Substitutions in a nanobody designed against a Polyporales TUDOR domain protein

The target is a hypervirulence associated protein TUDOR domain-containing protein from Polyporales.

Target sequence, possibly one domain of the protein: MTDKLEEGQDVSWRWGGGNPSGKVAEIVEEGKAEVTSNKGNTVSRNAREGDPAVKISRDGNDVVKLAHELNEVKDA

Starting nanobody sequence, numbered sequentially: QVQLQESGGGLVQAGGSLRLSCAASGRTDSITEMGWFRQAPGTEREFVAAIDVGLVETYYADSVKGRFTISIDKAKNTVYLQMNSLKPEDTAVYYCAAVTEDSPGGIYDYWGQGTQVTVSS

The predicted pose of the binder on its target:
């Protein structure tokens, strides 16, 4: 998903055998985006030109993904 | 480039246990997720279990929950699948797979050759 991303947008991504979703909380266009899990593990992604690092909020752990890993969630 | 090599398959009686291993080599620092899939003859490949390398979170197919456990030894770049309470319907070729930061669409684009698991009744 490389079209314009916006904070608050609903996105989905593939995780294991499912496609969880969440809301874009922060778009990091340069440098590192980092989240900390409920267990205290820290995960980061480095933004790339044209492929920002995206923090996503949801019930449960927040996640960080690169924009190319995300899909737009739309009502049909 | 990432290479994956499975081991640990074999023949086991129903109710028994096996532990599969998947050793990763190459650019292993780029791996974000590893998983196990399986394929029985005449069926499509199905998802079994996954682990997020950074968060150390796990995800299981409903058919294996409570019986299979995925784990990782980051120092060895090796993922394991502990399979307990095996049933004949678990018979399949088991494949290790990986996702990297560069994987298109965040999909599993690296695959091992597979290891046969046969559960006899």
């Amino acid at each position: 998903m490389t079209d314009k991303l916006e904070e608050g947008q609903d996105v989905s991504w593939r995780w294991g055998g499912g496609n969880p979703s969440g809301k874009v909380a922060e778009i990091v266009e340069e440098g590192k985006a980092e989240v900390t899990s409920n267990k205290g593990n820290t995960v980061s992604r480095n933004a790339r030109e044209g492929d920002p690092a995206v923090k996503i909020s949801r019930d449960g752990n927040d996640v960080v993904k690169l924009a190319h890993e995300l899909n737009e969630v739309k009502d049909a | 480039q990432v290479q994956l090599q499975e081991s640990g398959g074999g023949l086991v009686q129903a109710g028994g246990s096996l532990r599969l291993s998947c050793a990763a080599s190459g650019r292993t620092d780029s791996i974000t997720e590893m998983g196990w899939f399986r394929q029985a003859p005449g069926t499509e490949r199905e998802f079994v279990a996954a682990i997020d390398v950074g968060l150390v979170e796990t995800y299981y197919a409903d058919s294996v929950k409570g019986r299979f456990t995925i784990s990782i030894d980051k120092a060895k770049n090796t993922v394991y699948l502990q399979m307990n309470s095996l049933k004949p319907e678990d018979t399949a070729v088991y494949y290790c797979a990986a996702v990297t930061e560069d994987s298109p669409g965040g999909i599993y684009d690296y695959w091992g050759q597979g290891t046969q698991v046969t559960v006899s009744s």

All structures and effects on binding described here are computed, and only experiments could confirm them.

Step 1 makes the substitution A50M in the nanobody's CDR2, which is predicted to destabilize the complex severely. The original alanine lies at the edge of contact with target W15 and G16, whereas the methionine variant gives no reliable model of the complex. A likely reading is that the space beside these residues admits a methyl group but not a long side chain. The starting design remains the running best.

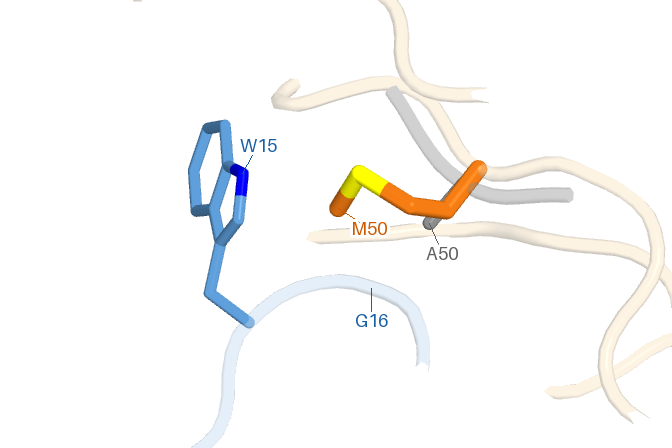
A50M beside target W15 and G16, with the old side chain in gray, the new one in orange and target residues in blue. Throughout, dashed lines are the polar contacts of just the one model drawn; the discussion ignores those that don't recur across predictions.

Step 2 introduces I107E in CDR3, and predicted affinity increases. Isoleucine only grazes target R14 and has nothing to offer its positive charge. Glutamate forms a salt bridge with it, which plausibly explains the gain. Elsewhere, nanobody Y59 acquires a hydrogen bond to the backbone of target G18, and this may also contribute. I107E is carried forward into the running best.

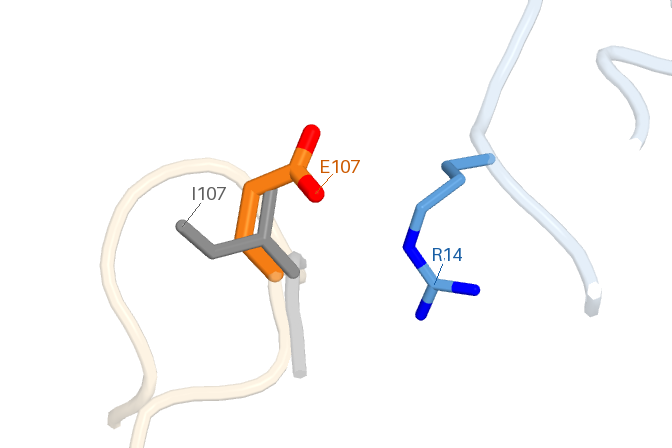
I107E with target R14.

In step 3, the CDR3 substitution G105S is predicted to be neutral. Glycine and serine both make only marginal contact with H68 and E69, which lie in a helix of the target. The small side chain appears to fit, but its hydroxyl finds no hydrogen-bonding partner on the target. The running best keeps G105.

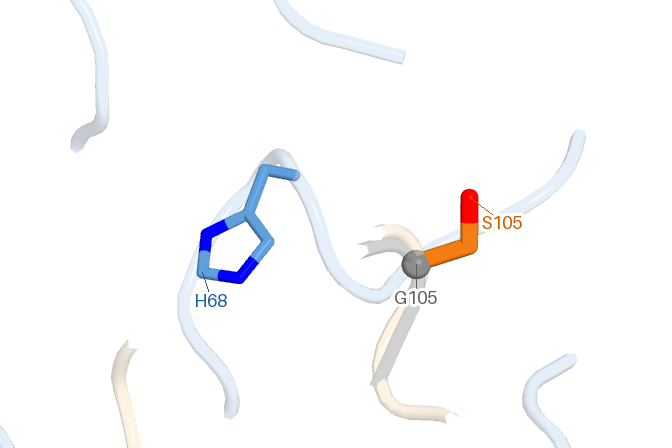
G105S with target H68.

Step 4 tests V99W, also in CDR3, and predicted affinity decreases sharply. Valine makes little contact with target R14, and with tryptophan no dependable binding arrangement emerges. A sparse contact evidently need not mean that there is room to fill. The large indole ring may crowd the target loop or disturb the shape of CDR3, though there is no trustworthy structure to distinguish these possibilities. V99 stays.

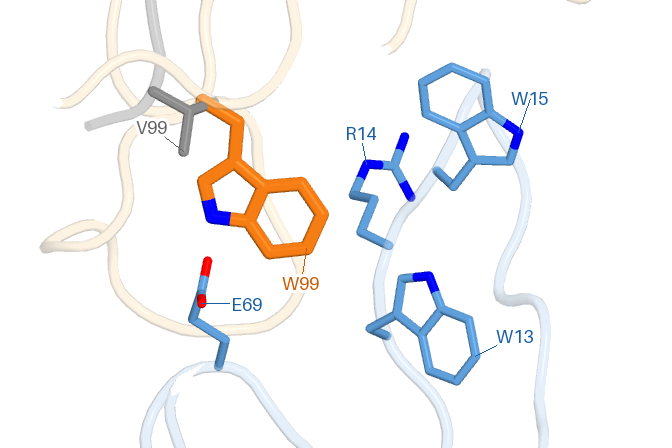
V99W with target W13, R14, W15 and E69.

The substitution in step 5, E57V in CDR2, is predicted to be deleterious. Glutamate accepts a hydrogen bond from target N61. Valine cannot do so and rests against target W15 instead, while the hydrogen bond from nanobody Y59 to the target G18 backbone also disappears. The added nonpolar contact seems too little to repay these polar losses, and the running best retains E57.

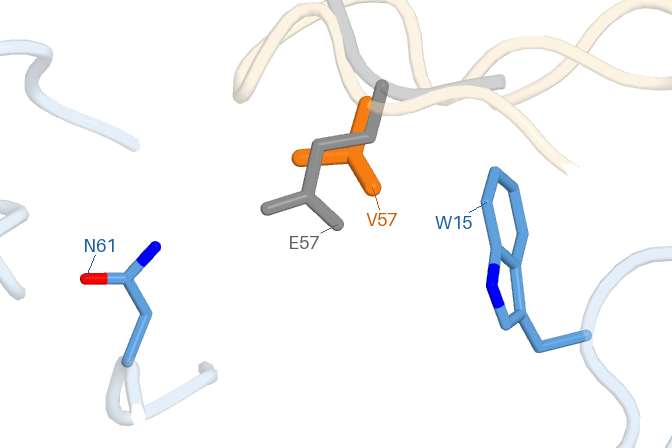
E57V with target W15 and N61.

Step 6 combines I51L and L55F in CDR2, and the pair is predicted to stabilize the complex. At position 51, either side chain just brushes target W15. At position 55, leucine lies against target V43, whereas phenylalanine spreads across V35, S37, V43 and V63, and its backbone forms a hydrogen bond with target N41.

This largely nonpolar patch of the target's strands is well suited to a broad aromatic ring. The contacts therefore point toward F55 as the source of the gain, but the two substitutions arrive together and their contributions cannot be separated. Both enter the running best.

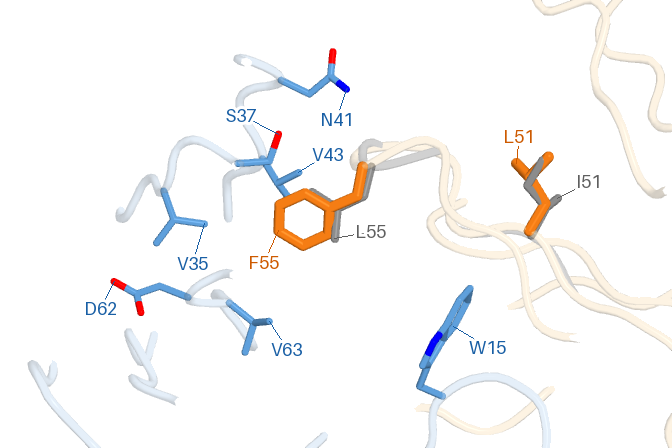
I51L and L55F with target W15, V35, S37, N41, V43, D62 and V63.

In step 7, E33W in CDR1 is predicted to be strongly deleterious. The glutamate does several jobs, forming a salt bridge with target R14, lying against W15 and hydrogen bonding to the backbone of G16. The tryptophan variant cannot be placed on the target with confidence. Losing a well-matched carboxylate and adding a bulky ring in the same close quarters could each account for this. E33 is kept.

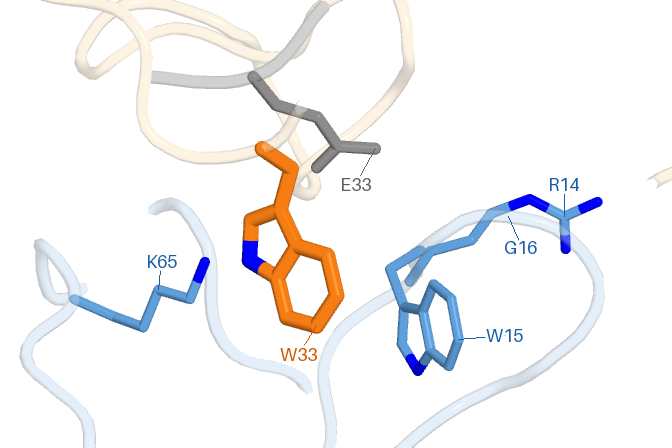
E33W with target R14, W15, G16 and K65.

Step 8 makes the CDR2 substitution Y59Q, and predicted affinity increases. Tyrosine lies along the target loop from W15 to G18 and hydrogen bonds to the G18 backbone. Glutamine covers less of the loop, staying against W15 and G16, but forms hydrogen bonds to the backbone of both W15 and G17.

Because glycines have no side chain, this loop presents mostly peptide groups. A flexible amide that can both donate and accept hydrogen bonds probably matches such a surface better than a rigid ring does. Y59Q joins the running best.

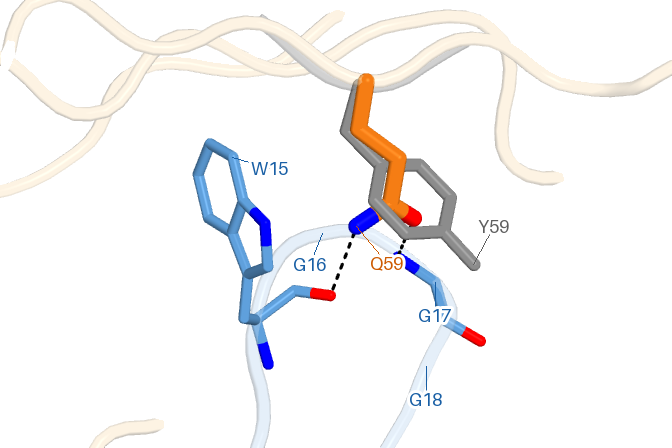
Y59Q with target W15, G16, G17 and G18.

Step 9 pairs G54A with F55L in CDR2, a combination predicted to destabilize the complex. Glycine at position 54 has only glancing contact with target N41 and V43, and alanine settles against V43. Leucine at position 55 also meets V43, but gives up the ring's contacts with target V35, S37 and V63, along with the backbone hydrogen bond to N41. Reduced coverage of the patch is a reasonable explanation, although alanine could also restrict the loop's backbone. Neither substitution is adopted.

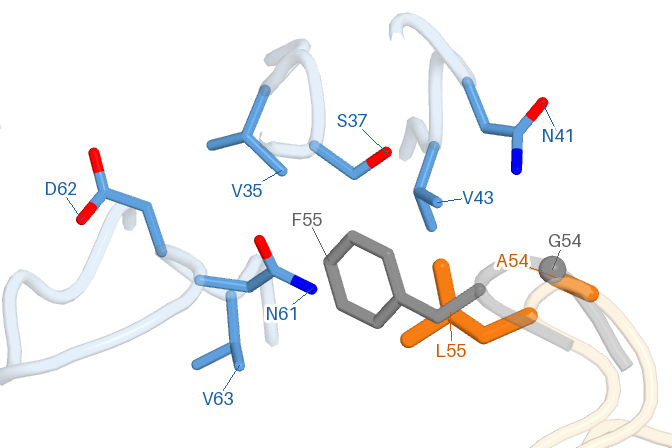
G54A and F55L with target V35, S37, N41, V43, N61, D62 and V63.

With V56L in step 10, predicted affinity is essentially unchanged. This CDR2 residue is only just within reach of target N41, whether it is valine or leucine. Exchanging one aliphatic side chain for a slightly longer one creates no new interaction, which suggests a peripheral position. The running best keeps V56.

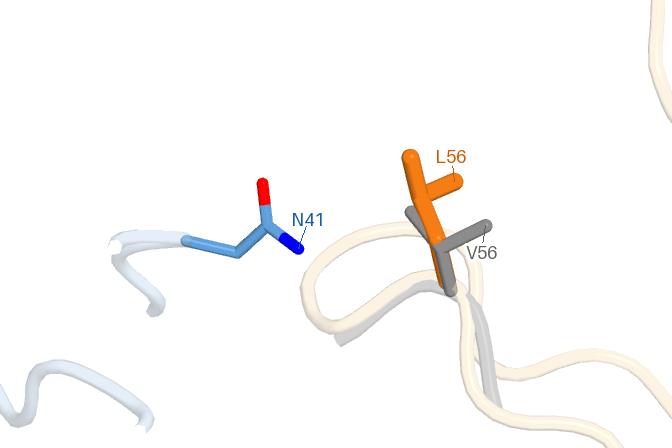
V56L with target N41.

Step 11 introduces L51T in CDR2, and predicted affinity falls steeply. Direct contacts do not explain this, since leucine and threonine are both at the fringe of target W15. The differences appear elsewhere: nanobody A50 loses its packing against W15, and F55 loses target S37 and V43. Nanobody E57 gains contact with W15 and a salt bridge with target R58, and the E101 backbone gains a hydrogen bond to target R48, but these apparently do not compensate.

One inference is that a larger hydrophobic residue at position 51, such as leucine or the original isoleucine, supports CDR2 from within, and that the smaller, polar threonine lets the loop shift. L51 is retained.

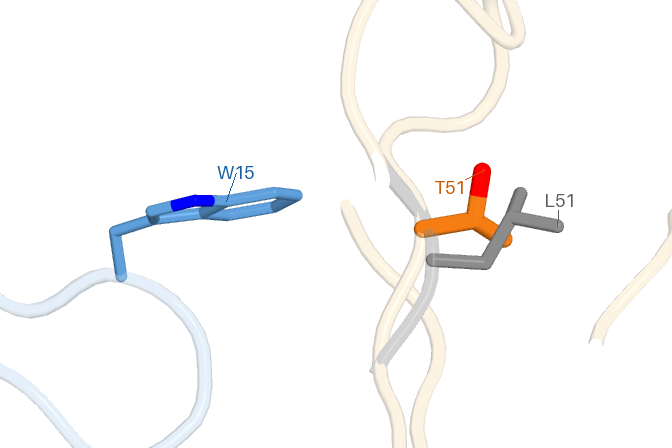
L51T with target W15.

In step 12, S103T and G106K together in CDR3 are predicted to destabilize the complex greatly. Threonine preserves the hydrogen bond from the backbone of residue 103 to target H68. Lysine at position 106 hydrogen bonds to target N71, but the backbone hydrogen bond that glycine made to target R14 is gone. Nanobody E107 also loses its salt bridge with R14, and E101 its packing against target R45. The pattern suggests that CDR3 has moved off R14, though neither substitution can be blamed alone. Both are discarded.

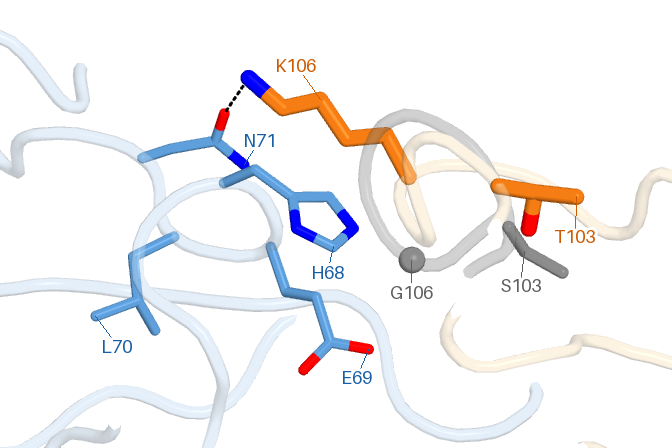
S103T and G106K with target H68, E69, L70 and N71.

Step 13 tests E107W in CDR3, which is predicted to be deleterious. The salt bridge with target R14 gives way to a faint contact. Tryptophan can stack against arginine in some settings, but here it engages R14 no more than the original isoleucine did. The comparison of all three residues suggests that negative charge is what this position rewards. E107 stays in the running best.

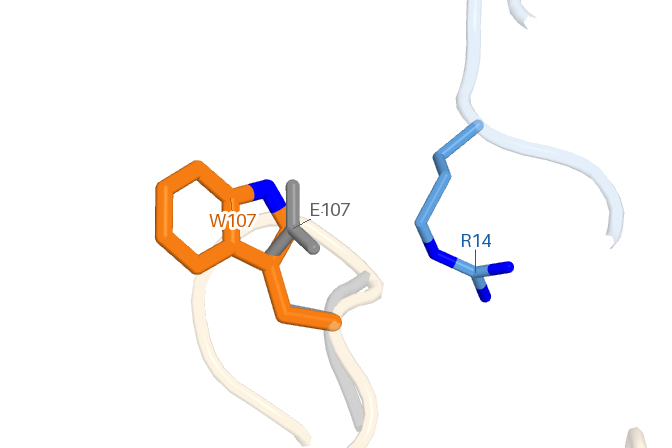
E107W with target R14.

Predicted affinity decreases with G105L, the CDR3 substitution of step 14. Glycine skirts target H68 and E69, and leucine extends toward M1 and N71 as well without packing firmly against any of them. Meanwhile, the nanobody loses the salt bridge from E107 to target R14 and the contact between E101 and target R45. Since serine was tolerated here, the difficulty is probably the bulk of leucine, which may displace the loop. G105 is kept.

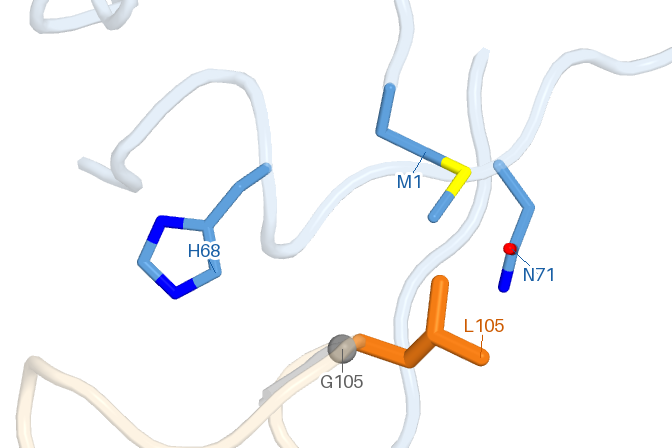
G105L with target M1, H68 and N71.

Step 15 combines F55L in CDR2 with G106L in CDR3, and the result is predicted to be highly deleterious. Leucine at position 55 contacts target S37, V43 and N61, but lacks the ring's reach to V35 and V63 and loses the backbone hydrogen bond to N41. Leucine at position 106 keeps the backbone hydrogen bond to target R14 and adds packing against W13, K65 and E69. Nanobody E57 also gains a salt bridge with target R58 and packing against N61.

Against these additions, the E107 salt bridge with R14 and the hydrogen bond from the E101 backbone to target H68 are both lost. The new contacts seem to come at the expense of more valuable ones, although the cost cannot be divided between the substitutions. The running best is unchanged.

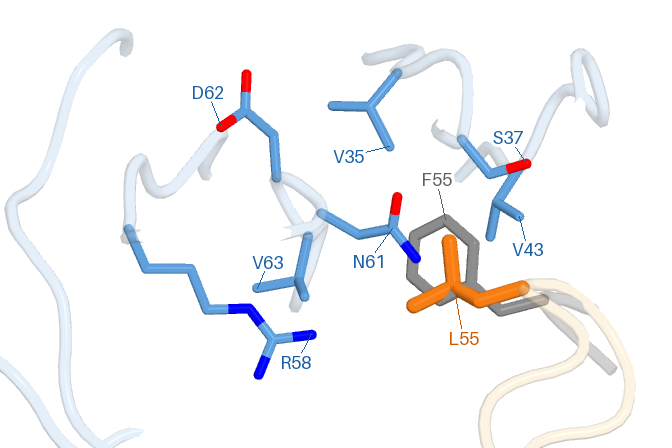
F55L with target V35, S37, V43, R58, N61, D62 and V63.

In step 16, A50L in CDR2 and G106P in CDR3 are predicted to destabilize the complex severely. In the running best, A50 fits against target W15 and the G106 backbone hydrogen bonds to target R14. The variant yields no credible bound structure. Leucine may overfill position 50, as methionine appeared to, while proline constrains the backbone and has no amide hydrogen to donate. Either or both could be responsible, and neither is kept.

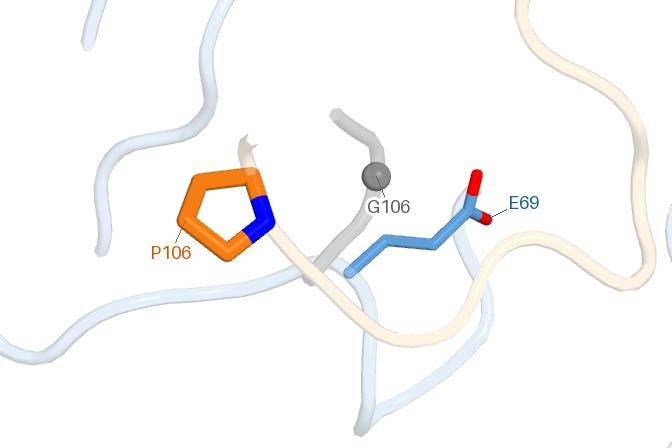
G106P with target E69, shown with the variant laid onto the earlier design's pose.

The best design overall is the one reached in step 8, carrying I51L, L55F, Y59Q and I107E. Its predicted affinity is much higher than that of the starting nanobody, and its modelled interface is of moderate confidence.

Final nanobody sequence: QVQLQESGGGLVQAGGSLRLSCAASGRTDSITEMGWFRQAPGTEREFVAALDVGFVETQYADSVKGRFTISIDKAKNTVYLQMNSLKPEDTAVYYCAAVTEDSPGGEYDYWGQGTQVTVSS

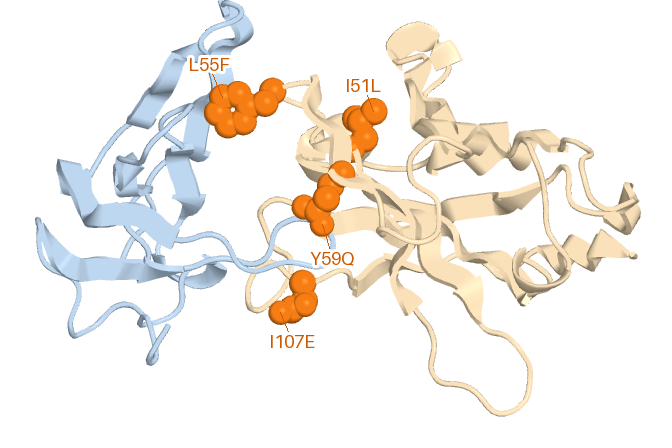
The final complex, with the target in pale blue, the nanobody in pale orange and the side chains that differ from the start as orange spheres.

For this target, the predictions favor a binder that grips the loop from R14 to G17 with charge and close fit. Target R14 is best met by glutamates at nanobody positions 33 and 107, accompanied by the G106 backbone and the Y108 ring. Target W15 and the following glycines suit a small residue at 50 and a hydrogen-bonding amide at 59, with F47 and D52 packed alongside. Beyond this loop, the favored design lays an aromatic ring at 55 over target V35, S37, V43 and V63, apparently supported by a hydrophobic residue at 51. It also pairs E101 and D102 with target R48 and holds target H68 through the backbone of residues 101 and 103. Glutamate is preferred to valine at 57, although it makes no notable contact in the final model.

The predictions disfavor bulky replacements at nanobody positions 33, 50, 99 and 105, and the loss of negative charge facing target R14. Glycine is the cautious choice at 106, though its replacements were tested only alongside other substitutions. Modest changes at 56 and 105 appear tolerated, while extra contacts are not expected to help when they pull CDR2 or CDR3 away from their established partners.